# Tuning a minibinder against a cyclic nucleotide-binding domain

The surface this binder covers is mostly helical, a stretch of leucines, isoleucines and threonines bordered by charged side chains, with strands at one edge. It belongs to a cyclic nucleotide-binding domain-containing protein from Alteromonadaceae. The 78-residue minibinder lays two helices and their connecting loop across it. All structures and binding outcomes here are computer predictions, not measurements.

Target sequence: MENTVELRKGQTLFTEGEKGRQMYVISHGQIRLTKGNADNTVEIATLGEGEFVGEMALLTSDVRTCTAVADSDVSLLAYDEEKFKALIKSNSGIALRLIEGLAQRLKDTTERLVALQK

Starting binder: SEERREYMEMIAEEMRAIYRLFKEAGLEKFIEAFERIRRLFEETIKEVMEAYGLDPDDPEIRPLLEVSKEFKELVKKQ

Here is the predicted structure of the unmutated complex.
């Protein structure tokens, strides 16, 4: 319980460009992911219970690639890099769920990009 | 446009995250998923290039091509 994070609707979990030290699993509520600034915001996804948020900074560049905001009251479990790496190495089911979730996000993002061209 | 640029960056970041996840988790446990992702990367690149008339030398598509190449090379490392 000591690594639990609580947010109210509208509160920011992290902002694009910040250095990321943790990733999270949503235990309750919804998180909205966006990219860009207030005048030119692109929505990435809305994530719910059991889904992962913040893992991109741990997997790519240590920098938050998007802004994460509570879209409801939210509870999350926080994992540092060491715990995250151990988790995906020791639990193939969790690793596979992360792979499949990111693959679906890639498909969705690609569809949105292609739709812009029409 | 700014939306086009943001989505292109998102695609590159998502592809690289998947690549890194395979490196961290180990390829041997996920051979079937690896093949599906390899094809997904190839299809993603093809769809974007066709939608926007991009050739392989275009700076916009190069990051995607590089990640896809690095991903394919994971099999050479066992």

Each variant is compared with the parent sequence, the best design up to that point. Residues belong to the binder unless marked as the target's.

## 1. I11L and R20Y

The predicted effect of I11L with R20Y on binding is strongly unfavorable. In the parent, Ile11 on the first helix rests against target Leu106, Thr109, Thr110 and Leu113, while Arg20 hydrogen-bonds to the backbone of target Leu59. The variant has no reliable modelled placement, so neither mutation can be singled out. The parent stays.

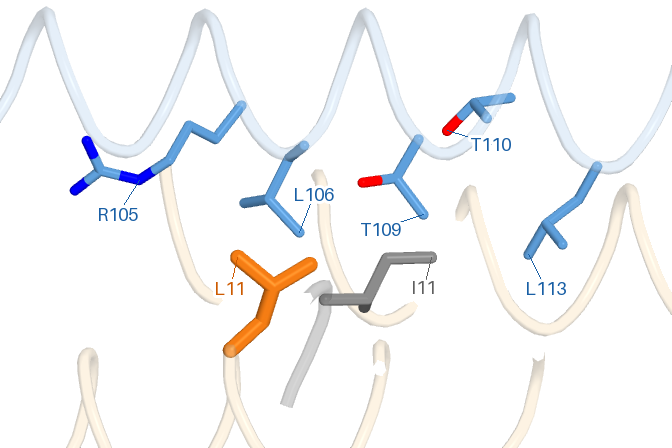
I11L near target Leu106, Thr109, Thr110 and Leu113, with the old side chain gray, the new one orange and target residues blue. These views use one predicted model apiece and draw its polar contacts as dashes; some don't hold up in repeat predictions, and the text doesn't count them.

## 2. E9D and F30D

With E9D and F30D, the binder is predicted to grip the target about the same. Glu9 only grazes target Lys35, and Asp9 has no lasting partner. In the loop, Asp30 gives up nearly all of Phe30's contact with target Ser92, Ala95, Leu96 and Ile99. Leu27 now reaches target Leu96, which may compensate. Neither mutation is kept.

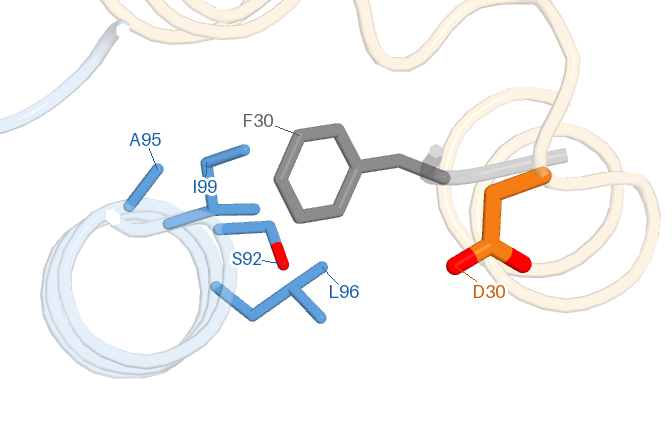
F30D beside target Ser92, Ala95, Leu96 and Ile99.

## 3. E14Y and Y52N

Relative to the parent, E14Y with Y52N sharply lowers predicted affinity. Glu14 lies against target Arg105 and Leu106 and hydrogen-bonds to target Thr109. Tyr52, on the second helix, covers target Leu113 and Gln117 and hydrogen-bonds to the former's backbone. Both sites change together and no dependable complex emerges, leaving the cause open. The parent stands.

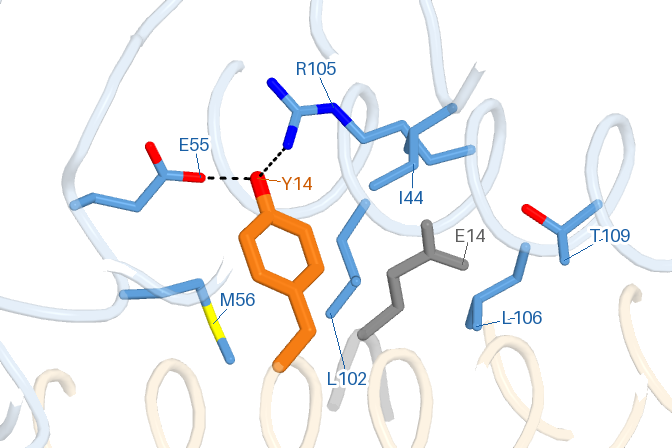
E14Y among target Met56, Leu102, Arg105, Leu106 and Thr109.

## 4. E13D and E14Y

Variant E13D/E14Y is predicted to be affinity-enhancing. Asp13 loses Glu13's salt bridge to target Lys35 and only brushes the surface. Tyr14 gives up the hydrogen bond to target Thr109 but adds target Met56 and Leu102 to its neighbors. An aromatic ring plausibly suits this greasy patch better than a carboxylate, and its tolerance here casts suspicion on Y52N in variant 3. Both mutations enter the parent sequence.

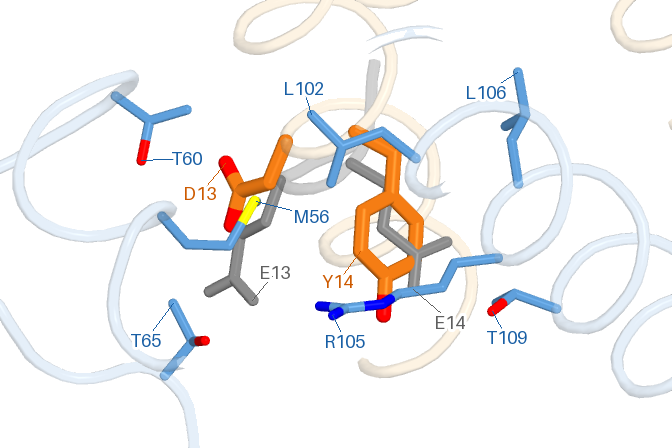
E14Y and E13D with target Met56, Thr65, Leu102, Arg105 and Leu106.

## 5. Y7D, M10K and R20F

If Y7D, M10K and R20F go ahead, the parent is expected to remain the better binder. Replacing Tyr7 with aspartate uncovers target Arg112 and Leu116. Lys10 loses Met10's contact with target Lys35 and puts a positive charge near target Arg112. Phe20 adds contact with target Phe84 and Lys85, apparently too little to offset the rest. All are dropped.

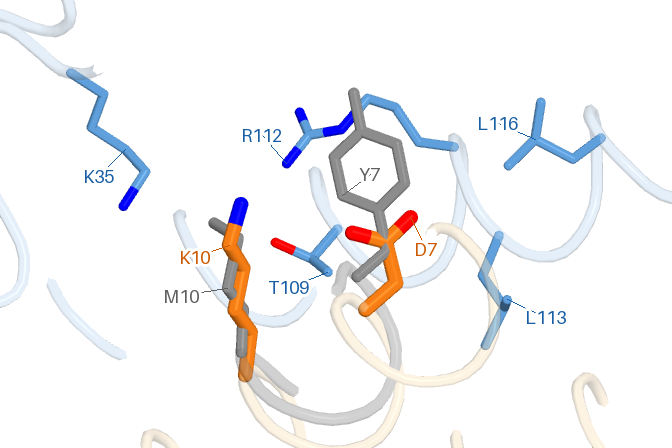
Y7D and M10K near target Lys35, Thr109, Arg112, Leu113 and Leu116.

## 6. A17N and F41Y

The computed effect of A17N with F41Y on binding is unfavorable. Ala17 fits against target Met56 and Leu59, whereas Asn17 keeps only the methionine. Tyr41 meets target Leu106 just as Phe41 does. Both mutations bring polar groups to nonpolar surroundings, a possible cost, and the parent is retained.

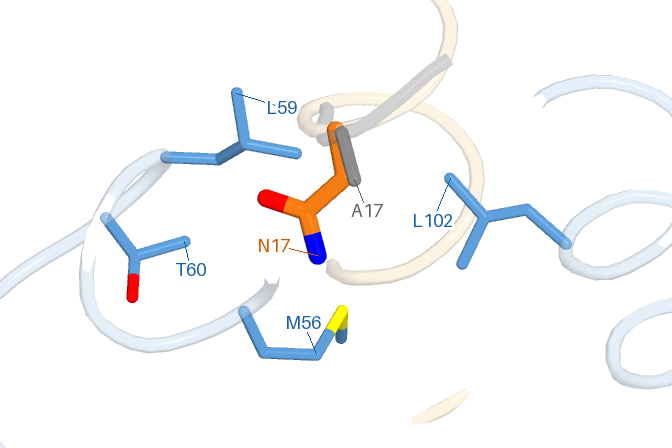
A17N beside target Met56, Leu59, Thr60 and Leu102.

## 7. M8Y, L21W and Y52T

With M8Y, L21W and Y52T, the binder is modelled to grip the target far worse. Tyr8 preserves Met8's contact with target Leu113. Trp21 leaves target Leu98 and Ile99, which Leu21 touches, and lies toward target Glu81, Phe84 and Lys85, suggesting that it is too bulky for the original site. Thr52 loses Tyr52's packing and backbone hydrogen bonds. The variant is discarded.

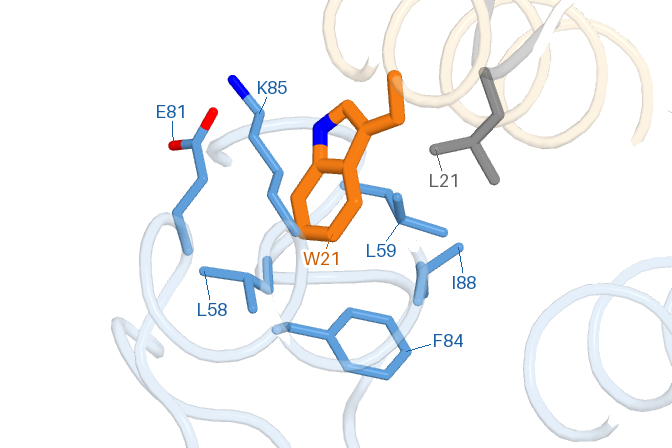
L21W near target Leu59, Glu81, Phe84, Lys85 and Ile88, with the old binder laid onto the new pose.

## 8. R16K and Y52G

Against the parent baseline, R16K with Y52G greatly lowers predicted affinity. Arg16 only skims target Thr60, so little seems lost when Lys16 makes no contact. Gly52, however, has no side chain to cover target Leu113 and Gln117, and glycine tends to loosen helices. Removing Tyr52 is the likelier cause, and the parent stays.

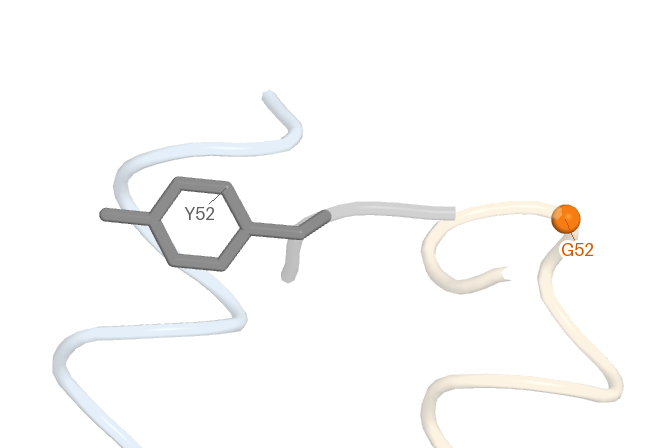
Y52G, with the old binder laid onto the new pose and no target residue near enough to draw.

## 9. E6D and D13I

Variant E6D/D13I is predicted to be affinity-preserving. Shortening Glu6 removes both a salt bridge with target Lys35 and a like-charge approach to target Glu16. Ile13 settles against target Met56 and Thr65 more fully than Asp13, but Ala17 loses that methionine. The gains and losses may cancel, and the parent is unchanged.

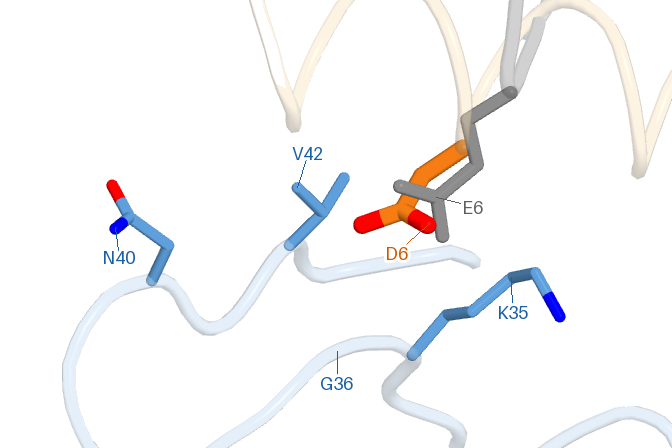
E6D near target Lys35, Gly36, Asn40 and Val42.

## 10. L21F, R36M and V48S

If L21F, R36M and V48S go ahead, the parent is expected to be by far the better binder. Like tryptophan before it, Phe21 misses target Leu98 and Ile99. On the second helix, Met36 cannot form Arg36's salt bridge with target Glu100, and Ser48 loses Val48's contact with target Leu113. That bridge also disappears in neutral variant 2, so the hydrophobic losses seem more important. None is kept.

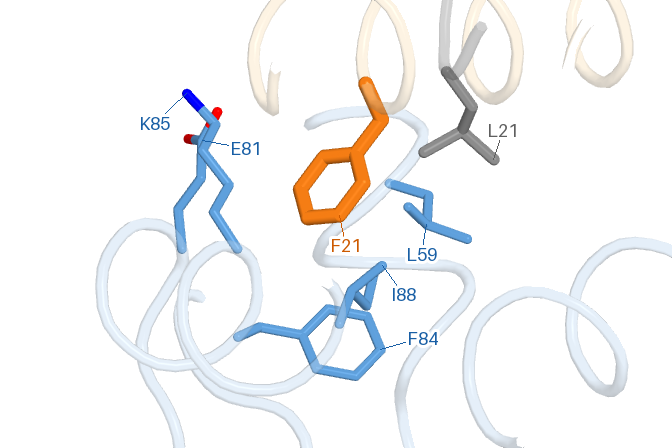
L21F near target Leu59, Phe84, Lys85 and Ile88, with the old binder laid onto the new pose.

## 11. I11V and I18F

The predicted effect of I11V with I18F on binding is about nil. The smaller Val11 keeps target Leu106 and Thr109 but releases target Thr110 and Leu113. Phe18 retains Ile18's contacts with target Leu102 and Ala103 and extends to target Ile99. Both positions seem to accept some change in hydrophobic size, but the parent carries on.

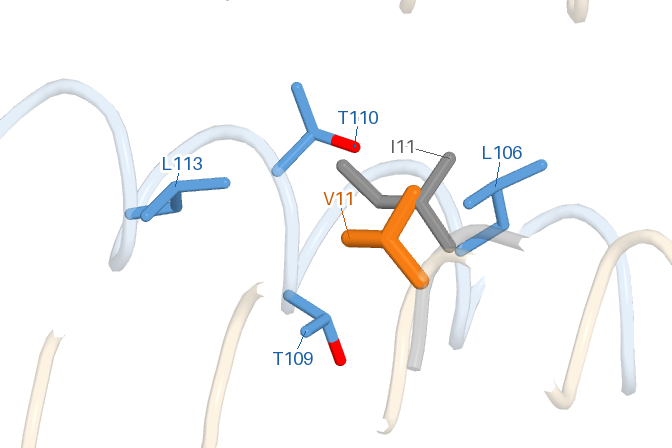
I11V facing target Leu106, Thr109, Thr110 and Leu113.

## 12. R20M and F41R

With R20M and F41R, the binder is predicted to grip the target much worse. Met20 stays against target Leu59 and removes Arg20's charge from beside target Lys85, which looks harmless. Arg41 abandons Phe41's contact with target Leu106. A charge in place of that nonpolar ring is the more probable problem, and the variant is set aside.

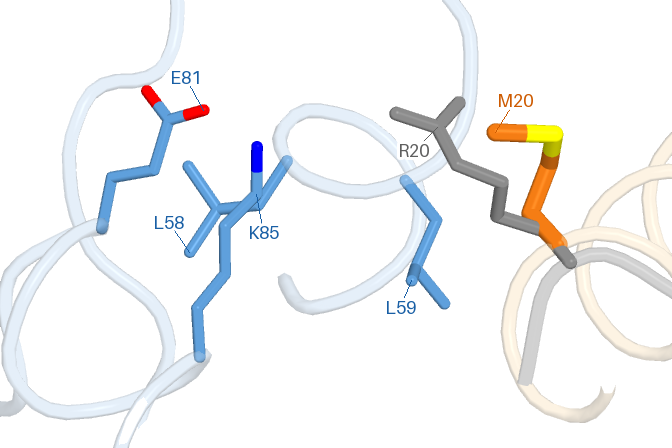
R20M near target Leu58, Leu59, Glu81 and Lys85.

## 13. M8Q and E24I

With the parent as baseline, M8Q and E24I raise predicted affinity. Gln8 touches target Leu113, as Met8 does. Ile24 trades Glu24's salt bridge with target Lys85 for packing against target Lys89, while keeping target Ile88. Nearby, Leu27 gains target Ser92 and Ala95. Nonpolar contact may be worth more here than an ion pair, though the mutations are not tested separately. Both join the parent sequence.

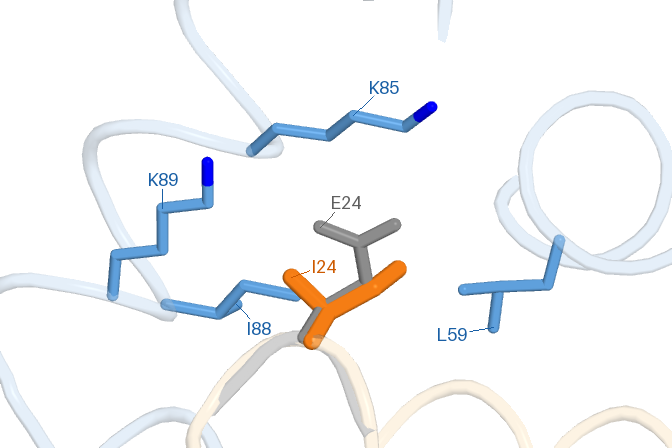
E24I beside target Leu59, Lys85, Ile88 and Lys89.

## 14. I11M, I18V and A25L

Variant I11M/I18V/A25L is computed to be affinity-preserving. Met11 keeps Ile11's partners except target Leu113, and Val18 lets go of target Ala103. Leu25 lies against target Ile88, Lys89 and Ala95, where Ala25 hardly reaches, but Leu27 loses target Ser92 and Ala95. Packing seems merely redistributed, and the parent remains.

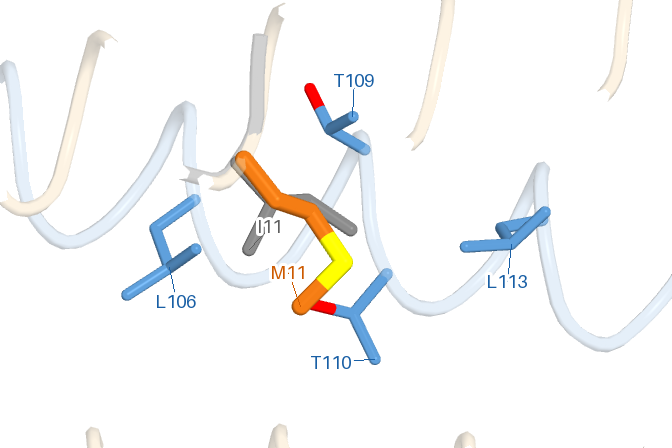
I11M facing target Leu106, Thr109, Thr110 and Leu113.

## 15. R16Y, A17N and F41W

If R16Y, A17N and F41W go ahead, the parent is predicted to bind far better than the result. Tyr16 loses Arg16's faint contact with target Thr60. Asn17 keeps target Met56 and Leu59, while Trp41, despite its size, only grazes target Leu106. Crowding at position 17 or 41 is plausible, but the contacts do not fully explain so large a drop. All are discarded.

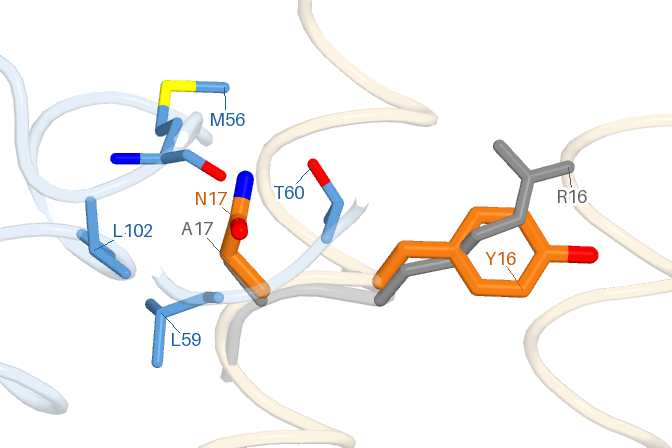
A17N and R16Y near target Met56, Leu59, Thr60 and Leu102.

## 16. Y14T, F41V and Y52V

The modelled effect of Y14T, F41V and Y52V on binding is unfavorable. Each replaces an aromatic ring with a short, branched side chain. Thr14 loses target Met56 and Arg105, Val41 falls short of target Leu106, and Val52 scarcely meets target Leu113 and makes no hydrogen bond. The rings probably supply needed reach, so the parent stays.

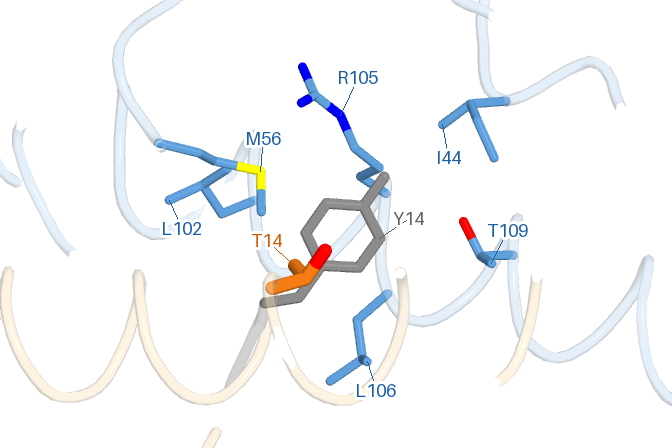
Y14T among target Met56, Leu102, Arg105, Leu106 and Thr109.

## 17. I11V, A17G and R20Q

With I11V, A17G and R20Q, the binder is predicted to grip the target better. Val11 again releases target Thr110 and Leu113. Gly17 only brushes target Met56 and Leu59, and Gln20 stays against that leucine without Arg20's backbone hydrogen bond. Elsewhere, Tyr7 gains a hydrogen bond to the backbone of target Glu43, and Tyr14 reaches target Thr109. Smaller side chains may let the first helix settle differently, though no single mutation can be credited. All three are kept.

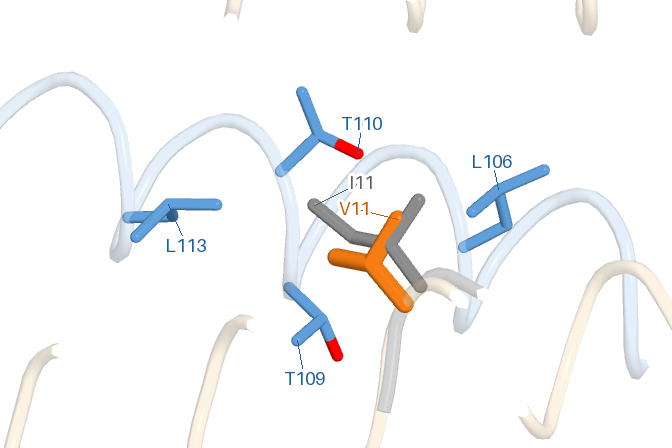
I11V alongside target Leu106, Thr109, Thr110 and Leu113.

## The resulting design

Variant 17 is the best overall, carrying M8Q, I11V, E13D, E14Y, A17G, R20Q and E24I. Its interface is modelled with confidence, and its predicted binding is far better than the starting binder's.

Final binder: SEERREYQEMVADYMRGIYQLFKIAGLEKFIEAFERIRRLFEETIKEVMEAYGLDPDDPEIRPLLEVSKEFKELVKKQ

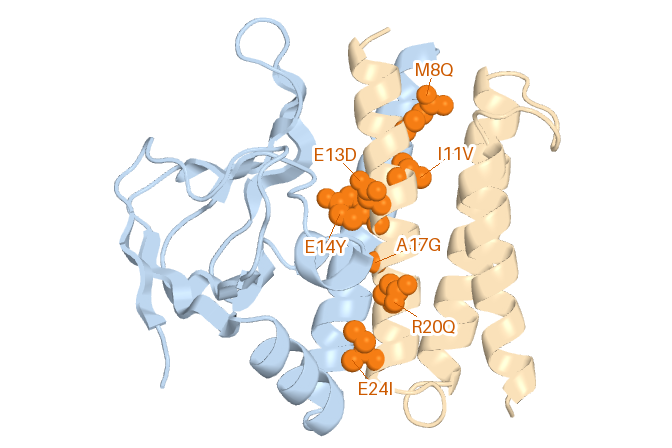
The whole final complex, with the target pale blue, the binder pale orange and side chains that differ from the start as orange spheres.

## What this target wants

The predictions favor nonpolar cover along the target's helices, from Ile88 and Ile99 through Leu102 and Leu106 to Leu113. Aromatic residues appear to carry much of it: Tyr7 near target Arg112 and Leu116, Tyr14 over target Met56 and Leu102, Phe41 against target Leu106, and Tyr52 at target Leu113 and Gln117. Leu21 supplies aliphatic contact with target Leu98 and Ile99.

The favored design also has a small residue at position 17, neutral glutamine at 20 and isoleucine at 24. Positions 11 and 18 accept several hydrophobic side chains, although the variant containing Leu11 fares badly. Salt bridges from positions 13, 24 and 36 seem dispensable.

The predictions argue against replacing Phe41 or Tyr52, putting an aromatic ring at 21 or asparagine at 17, and adding charges at 7 and 10. Because every variant combines mutations, these preferences are inferences, firmest where different combinations agree.